Student: A methionine sits in the middle of this site on ketosteroid isomerase, on a strand with threonines and histidines nearby. What does a minibinder need to fit there?

The target is: MDAQDNKRLVLEGYRLFQSGDIPGMLAYAHDDAEWIGPDADAVPFAGSFHGKAEVGRFFSELLTAMHPTRFVIKDVIAENDKVVVLGEAMWMVRATGHTYDSQWVHVFTMRDDKFIRVDSLYDTASAERAFRPDRPDLTAAASALRH

The starting binder is: SEARRRAEELARRLEEVAGDPEAARALREELAEVAEEFRDDEEFLIFLGEQAFEVLREVEDDPELREIYRGIVEVFVDALDDLRARLREARQ

This is the structural model for those sequences.
């Protein structure tokens, strides 16, 4: 497997994701694919997902929980069976209205023109803060002042 | 281009009304129509969604303004979701 070919396949996966074609993107996942993410309190898509069906649920939960306004690939490095993707994203959490920016890294392990594993790293502290409800400060006072 | 000038003007207005809930609500209503007008222009929708997101971060500690700007962000995100769905269908 040529590292350049792996890079091209990974980039096509991101294009499909950004266009909302989750089934098309999952066609590039091995049946036994794993999505390995960090634990993060209150974040519904945190942790790890095993097998193509669970990986699909990860994406469904992520997009149900958050609105992406920007998702940008900053750099891609491919060698042997690995593709490392560095990027940024801007999110609004639907349930709280809170926002966060995150740099992220995805490390794809490729086999037979599919990814078999993705190790995902992102700013879990910012995500956790965004998923927590706002502080109880002036909300009750603001309600009392409404017409 | 005309679209670019329109988007930059609207971005400036998003910042300008961030201290005035009534003006921000009025702008939100206008932007719902703008998003429909530019429903096929992905770059326009992304740009304004990102600008609204930036202001939402700035007003996050004010629940009233946060709700208004959350709604503005949703206008553009919903338009992007619609466009992406239409592009996915066209690929079939």
């Amino acid at each position: 497997m040529d590292a350049q070919d792996n890079k091209r396949l990974v980039l096509e996966g991101y294009r499909l994701f950004q266009s909302g074609d989750i089934p098309g993107m999952l066609a590039y996942a091995h049946d036994d694919a794993e999505w390995i993410g960090p634990d993060a309190d209150a974040v519904p898509f945190a942790g790890s997902f095993h097998g193509k069906a669970e990986v699909g649920r990860f994406f469904s939960e992520l997009l149900t929980a958050m609105h992406p306004t920007r998702f940008v690939i900053k750099d891609v490095i491919a060698e042997n069976d690995k593709v490392v993707v560095l990027g940024e994203a801007m999110w609004m959490v639907r349930a709280t209205g809170h926002t966060y920016d995150s740099q992220w890294v995805h490390v794809f392990t490729m086999r037979d023109d599919k990814f078999i594993r993705v190790d995902s790293l992102y700013d879990t502290a910012s995500a956790e803060r965004a998923f927590r409800p706002d502080r109880p400060d002036l909300t009750a006072a603001a309600s009392a002042l409404r017409h | 281009s005309e679209a670019r000038r329109r988007a930059e003007e609207l971005a400036r207005r998003l910042e300008e009304v961030a201290g005035d809930p009534e003006a921000a609500r009025a702008l939100r209503e206008e932007l719902a129509e703008v998003a429909e007008e530019f429903r096929d222009d992905e770059e326009f929708l992304i740009f304004l969604g990102e600008q609204a997101f930036e202001v939402l971060r700035e007003v996050e500690d004010d629940p009233e303004l946060r709700e208004i700007y959350r709604g503005i962000v949703e206008v553009f995100v919903d338009a992007l979701d619609d466009l992406r769905a239409r592009l996915r269908e066209a690929r079939q």

Tutor: The complexes we discuss are computer models, and every outcome is a prediction drawn from them, with nothing measured. That methionine is the target's M92, and the binder approaches it with its third and fourth helices.

Student: Both chains have an R70. The binder's, in helix 4, lies against target M92 and G97 and hydrogen bonds to the backbone of R94. What does R70Y do?

Tutor: It ranks worse than the start, and the design has no reliable placement on the target. A rigid ring probably cannot follow the path of the flexible arginine.

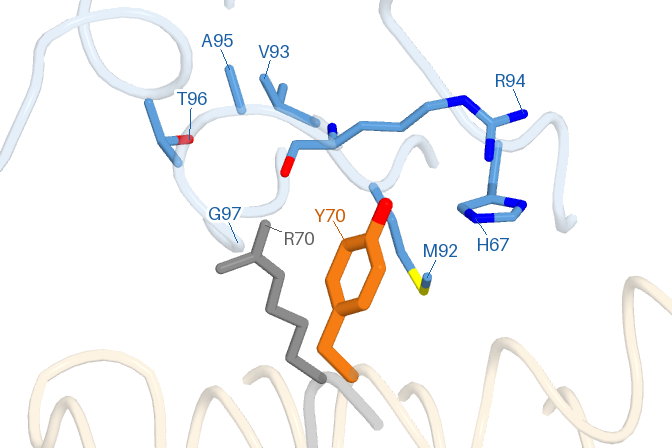
Binder mutation R70Y near target M92, R94 and G97, with the old side chain gray, the new one orange and target residues blue. Only one of the repeated predictions is pictured each time, with dashes for its possible hydrogen bonds; the text goes by what most predictions agree on, which may be fewer bonds.

Student: Binder I46, in helix 3, makes no lasting contact with the target. How about I46V?

Tutor: The ranking hardly moves, so we keep the start. The variant's position is uncertain, but the missing methyl group seems to matter little.

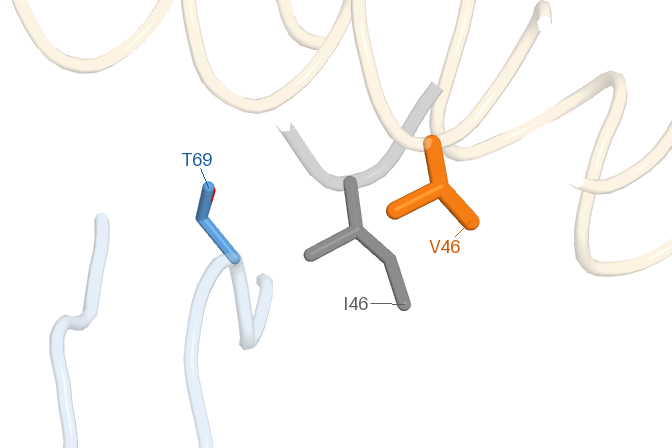
Mutation I46V beside target T69.

Student: Binder R57, also in helix 3, rests on target T99. What happens with R57W?

Tutor: The predicted effect is negative. No trustworthy complex emerges, so I can only infer that a bulky indole suits this polar edge less well than arginine.

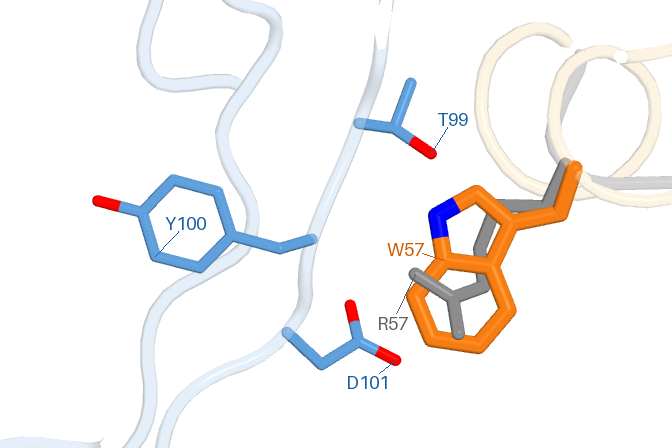
Mutation R57W, overlaid on the earlier pose, with target T99, Y100 and D101.

Student: In helix 4, binder R91 forms a salt bridge with target D21 but sits near the similarly charged R15. And R91K?

Tutor: That design is a poorer predicted binder, with no settled pose. Lysine keeps the charge, so arginine's reach or its broad guanidinium group may matter.

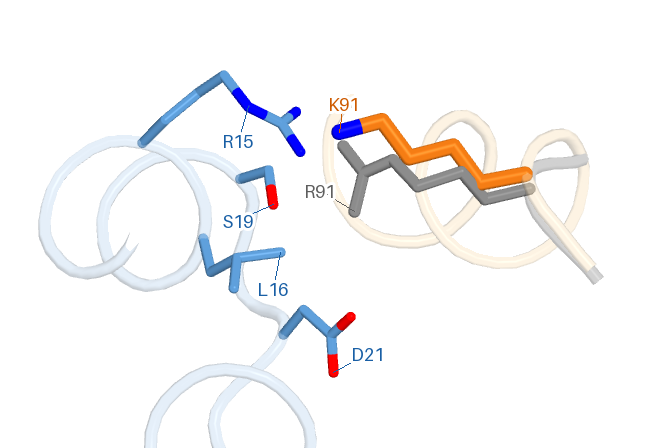
Mutation R91K, overlaid on the earlier pose, with target R15 and D21.

Student: Binder E60, in the loop between these helices, hydrogen bonds to target H98 and T99 and leans on the histidine. What about E60R?

Tutor: It is predicted to weaken binding, and the docking is unclear. Perhaps a long, positive side chain fits poorly against this stretch of strand.

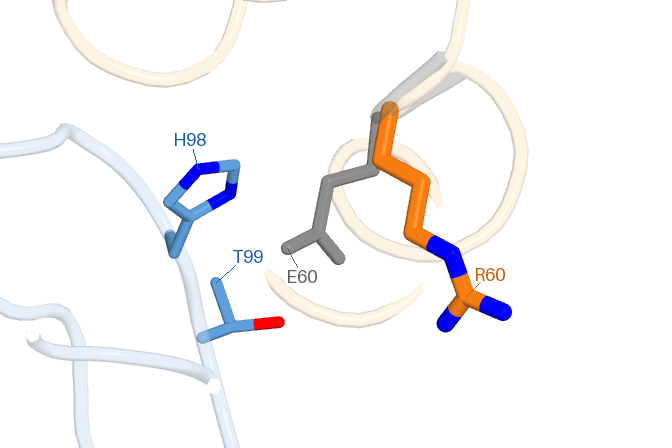
Mutation E60R, overlaid on the earlier pose, with target H98 and T99.

Student: Binder F53, in helix 3, nestles among target T69, M90, W91, M92 and T99. How does F53I fare?

Tutor: It ranks about level with the start, which remains the running best. Isoleucine reaches only T69 and M90, while binder E60 gains a hydrogen bond to the target's T99 backbone, possibly offsetting the lost packing.

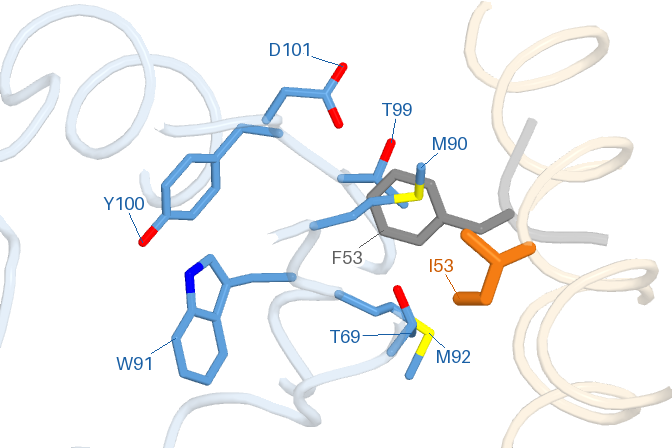
Mutation F53I among target T69, M90, W91, M92 and T99.

Student: Suppose binder E60, with its bonds to target H98 and T99, becomes glutamine, E60Q?

Tutor: The design ranks far better and becomes the running best. Q60 hydrogen bonds to the backbone of target G97 and T99 and lies against H98 and T99. Elsewhere, binder E54 gains a salt bridge to target R70, and binder R91 is no longer close to target R15. A neutral amide can both donate and accept hydrogen bonds, which likely suits exposed backbone better than either glutamate or the longer arginine.

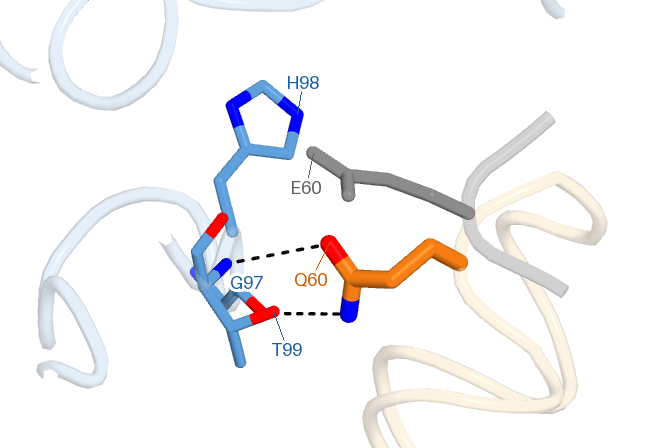
Mutation E60Q beside target G97, H98 and T99.

Student: With Q60 carried forward, binder E54 in helix 3 pairs with target R70. What does E54W do?

Tutor: The predicted effect is strongly negative, and the binder cannot be placed with confidence. Tryptophan cannot form that salt bridge, which plausibly explains the drop.

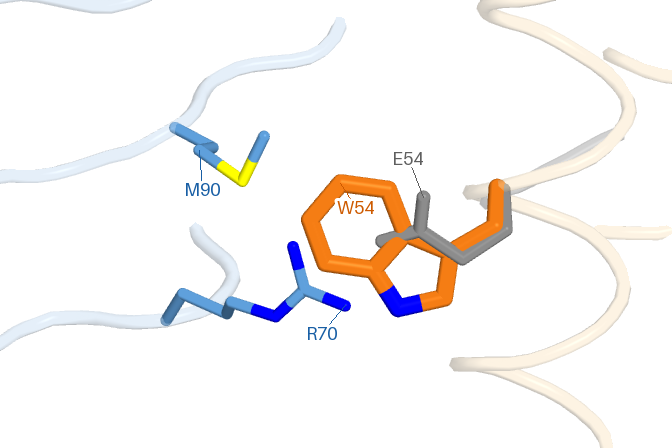
Mutation E54W, overlaid on the earlier pose, with target R70 and M90.

Student: Binder R66, in helix 4, touches target G97 and H98 and forms a salt bridge with D134. Does R66K matter?

Tutor: It ranks worse. Yet lysine keeps those contacts and adds a hydrogen bond to H98, so the contacts do not explain the result.

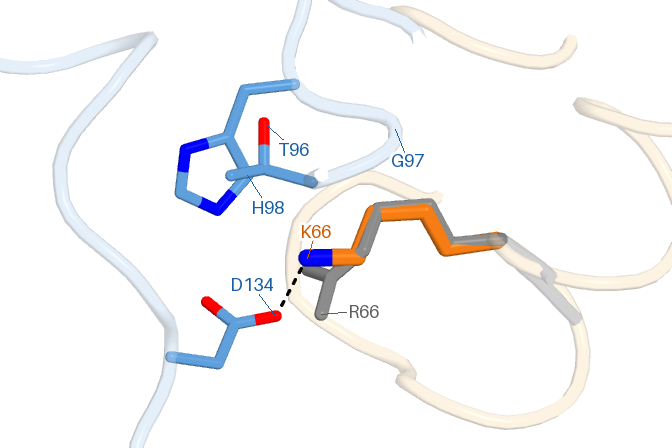
Mutation R66K near target G97, H98 and D134.

Student: What about F53R, where the binder's ring meets the target patch around M90, W91 and M92?

Tutor: It is a far poorer predicted binder, without a dependable pose. Burying a charge against this largely nonpolar patch is probably costly.

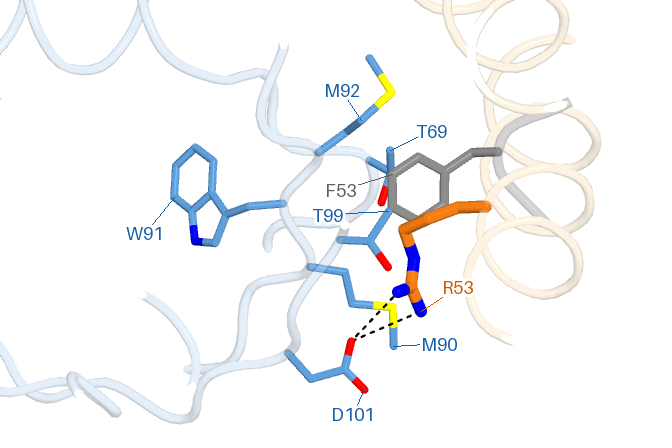
Mutation F53R among target T69, M90, W91 and M92.

Student: And F53L, against the same patch?

Tutor: That ranks worse than the running best. Leucine touches target H67, T69 and M92, giving up M90, W91 and T99. Binder E54 gains packing against target R70, while binder R57 leaves target T99. Isoleucine, tolerated in the starting design, keeps M90, so that contact may matter, though the backgrounds differ.

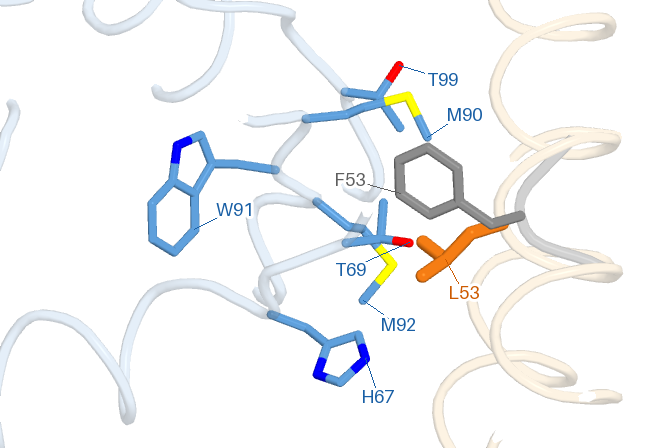
Mutation F53L among target H67, T69, M90 and M92.

Student: Binder V77, in helix 4, sits against target H67. What comes of V77L?

Tutor: The predicted effect is neutral, and valine stays. Leucine meets the same histidine, so its extra carbon apparently adds little.

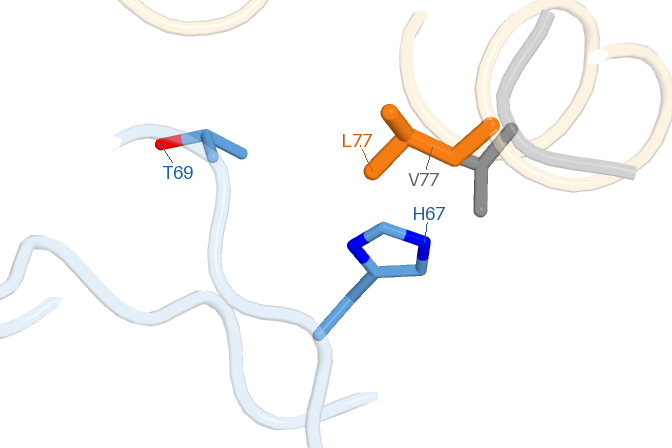
Mutation V77L beside target H67 and T69.

Student: Farther along that helix, binder R84 contacts target S19. How does R84Q do?

Tutor: It is predicted to weaken binding greatly, and the arrangement becomes doubtful. The serine contact alone hardly explains so large an effect, though arginine's length or charge may help hold this end of the helix on the target.

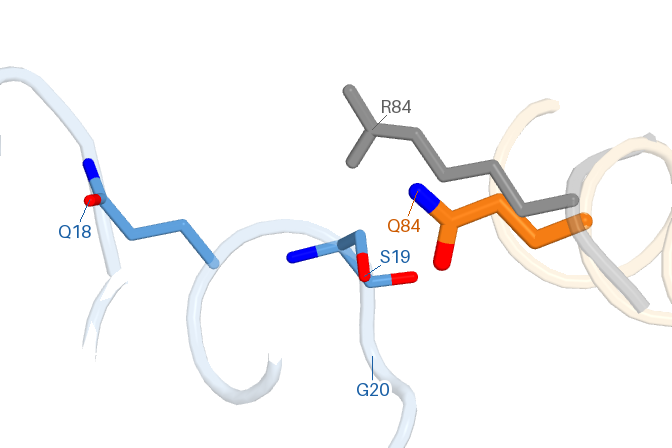
Mutation R84Q, overlaid on the earlier pose, with target Q18, S19 and G20.

Student: In the running best, binder R70 lies across target M92 and G97. What about R70A?

Tutor: The design ranks far worse and finds no convincing pose. Alanine is presumably too short to cover the methionine as arginine's long stem does.

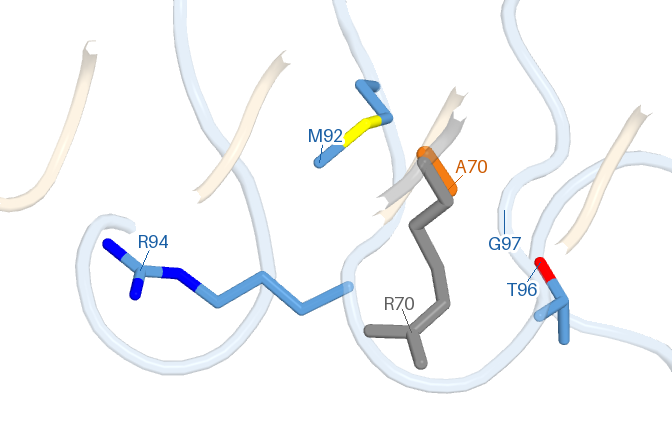
Mutation R70A, overlaid on the earlier pose, with target M92, R94 and G97.

Student: Binder E74, a helical turn away, also touches target M92. And E74Q?

Tutor: Its predicted effect is strongly negative, with no clear binding geometry. Glutamine is nearly the same size, which points to charge. Attraction to nearby target R94 is possible, but the running best shows no such salt bridge.

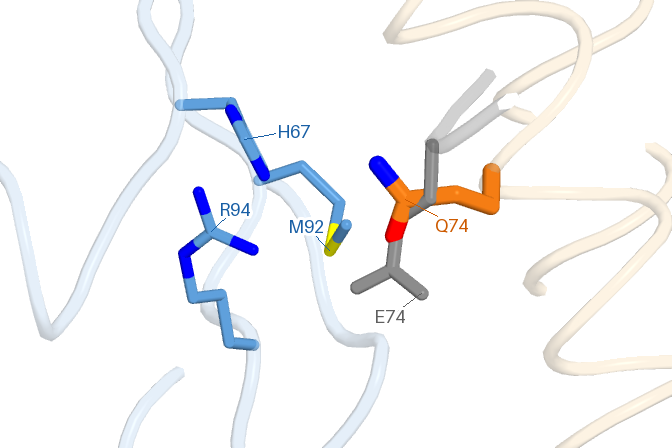
Mutation E74Q near target H67, M92 and R94.

Student: What does binder R70Y do over target M92 and G97, now that Q60 is present?

Tutor: It ranks far worse than the running best, and its placement is again unreliable. Taken with alanine, this suggests the position needs a long, flexible side chain, perhaps with its positive charge too.

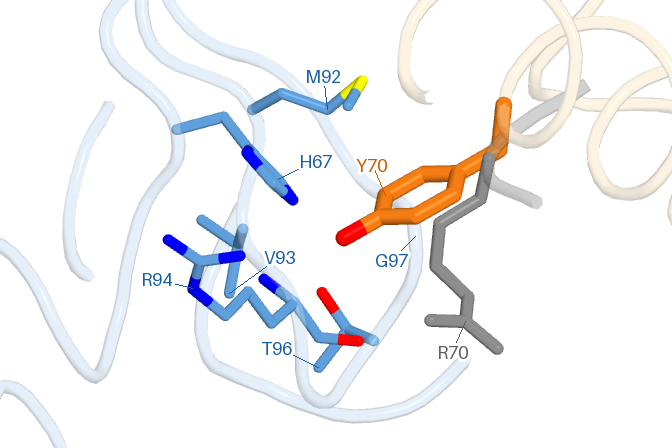
Mutation R70Y near target H67, M92, R94 and G97.

Student: Binder G49, in helix 3, has no consistent target contact. What happens with G49Q?

Tutor: It is predicted to strengthen binding, and this design becomes the running best. Q49 hydrogen bonds to target T69, apparently bridging a gap that glycine leaves open. Replacing glycine may also steady the helix.

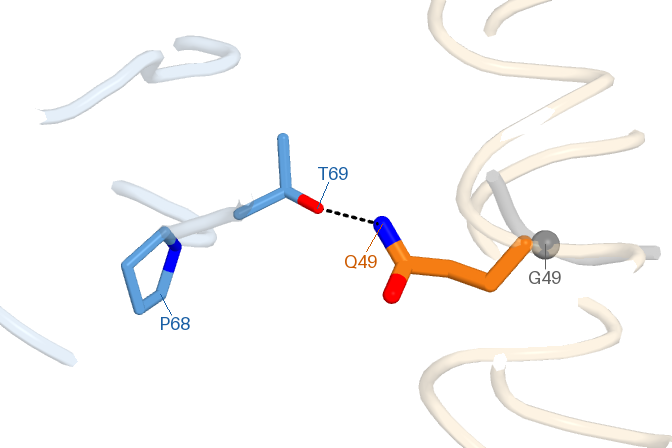
Mutation G49Q beside target P68 and T69.

Student: Keeping Q49 and Q60, what about L56G? That binder leucine, in helix 3, presses on target M92 and T99.

Tutor: The result is a far poorer predicted binder. Glycine makes no sustained contact. Binder Q60 gains a hydrogen bond to target T99 but loses its bond to the G97 backbone and its packing against H98 and T99. The leucine likely both covers the methionine and helps position the loop.

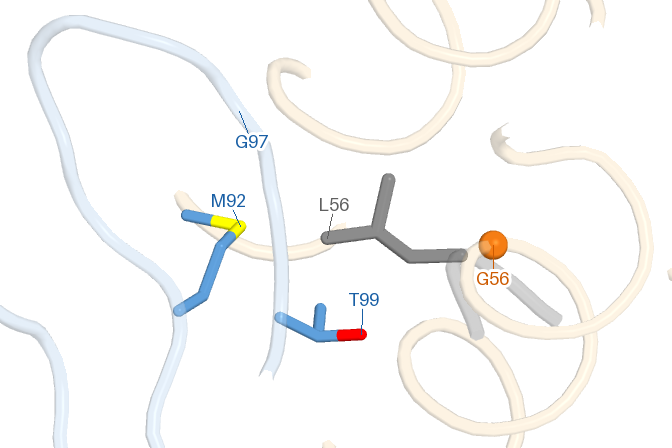
Mutation L56G near target M92, G97 and T99.

Student: Binder P63, early in helix 4, only grazes target D134. And P63K?

Tutor: The ranking is essentially unchanged, so proline stays. Lysine also just brushes D134 and forms no salt bridge, suggesting that a nearby opposite charge is not enough.

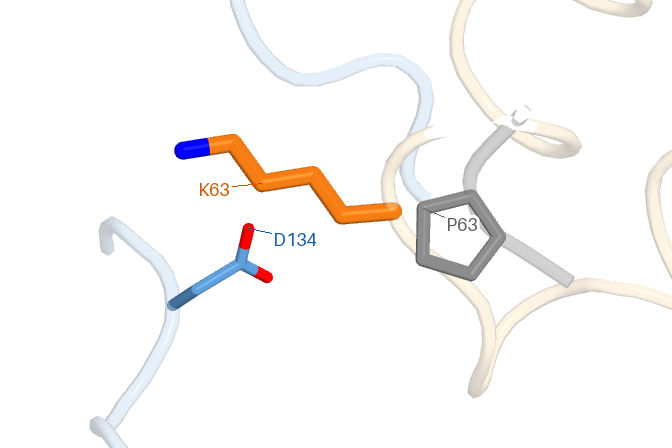
Mutation P63K beside target D134.

Student: Which design is best overall?

Tutor: The one carrying G49Q and E60Q, which ranks far better than the start and has a confidently modelled interface.

Its sequence is: SEARRRAEELARRLEEVAGDPEAARALREELAEVAEEFRDDEEFLIFLQEQAFEVLREVQDDPELREIYRGIVEVFVDALDDLRARLREARQ

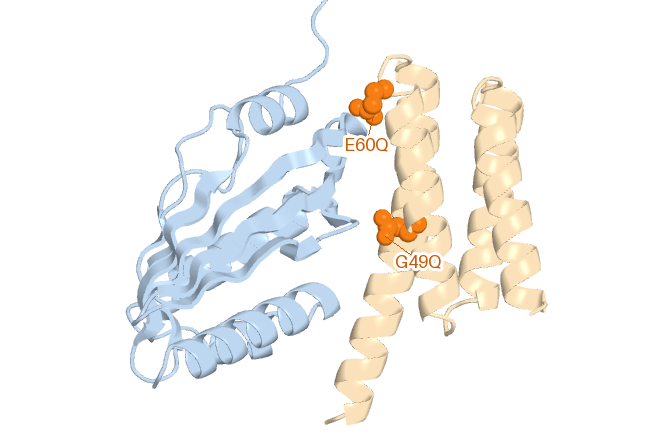
The whole final complex, with the target pale blue, the binder pale orange and the G49Q and E60Q side chains as orange spheres.

Student: So what does this target want from a binder?

Tutor: The predictions favor nonpolar cover over target M90, M92 and T99, supplied by binder F53 and L56, with V73 and the long side chains of binder R70 and E74 closing around M92. At the edges they favor neutral amides: binder Q60 against the backbone of target G97 and T99, and binder Q49 reaching target T69.

They also favor keeping the charged rim, where binder E54 pairs with target R70, binder R57 with target D101 and binder R66 with target D134, along with the binder's arginines at 84, 88 and 91, near target S19 to D21. They argue against a charge at binder position 53 or 60, tiny side chains at 56 or 70, large rings at 54, 57 or 70, and glutamine at 74 or 84. Even lysine is a poorer predicted choice than arginine at 66 and 91.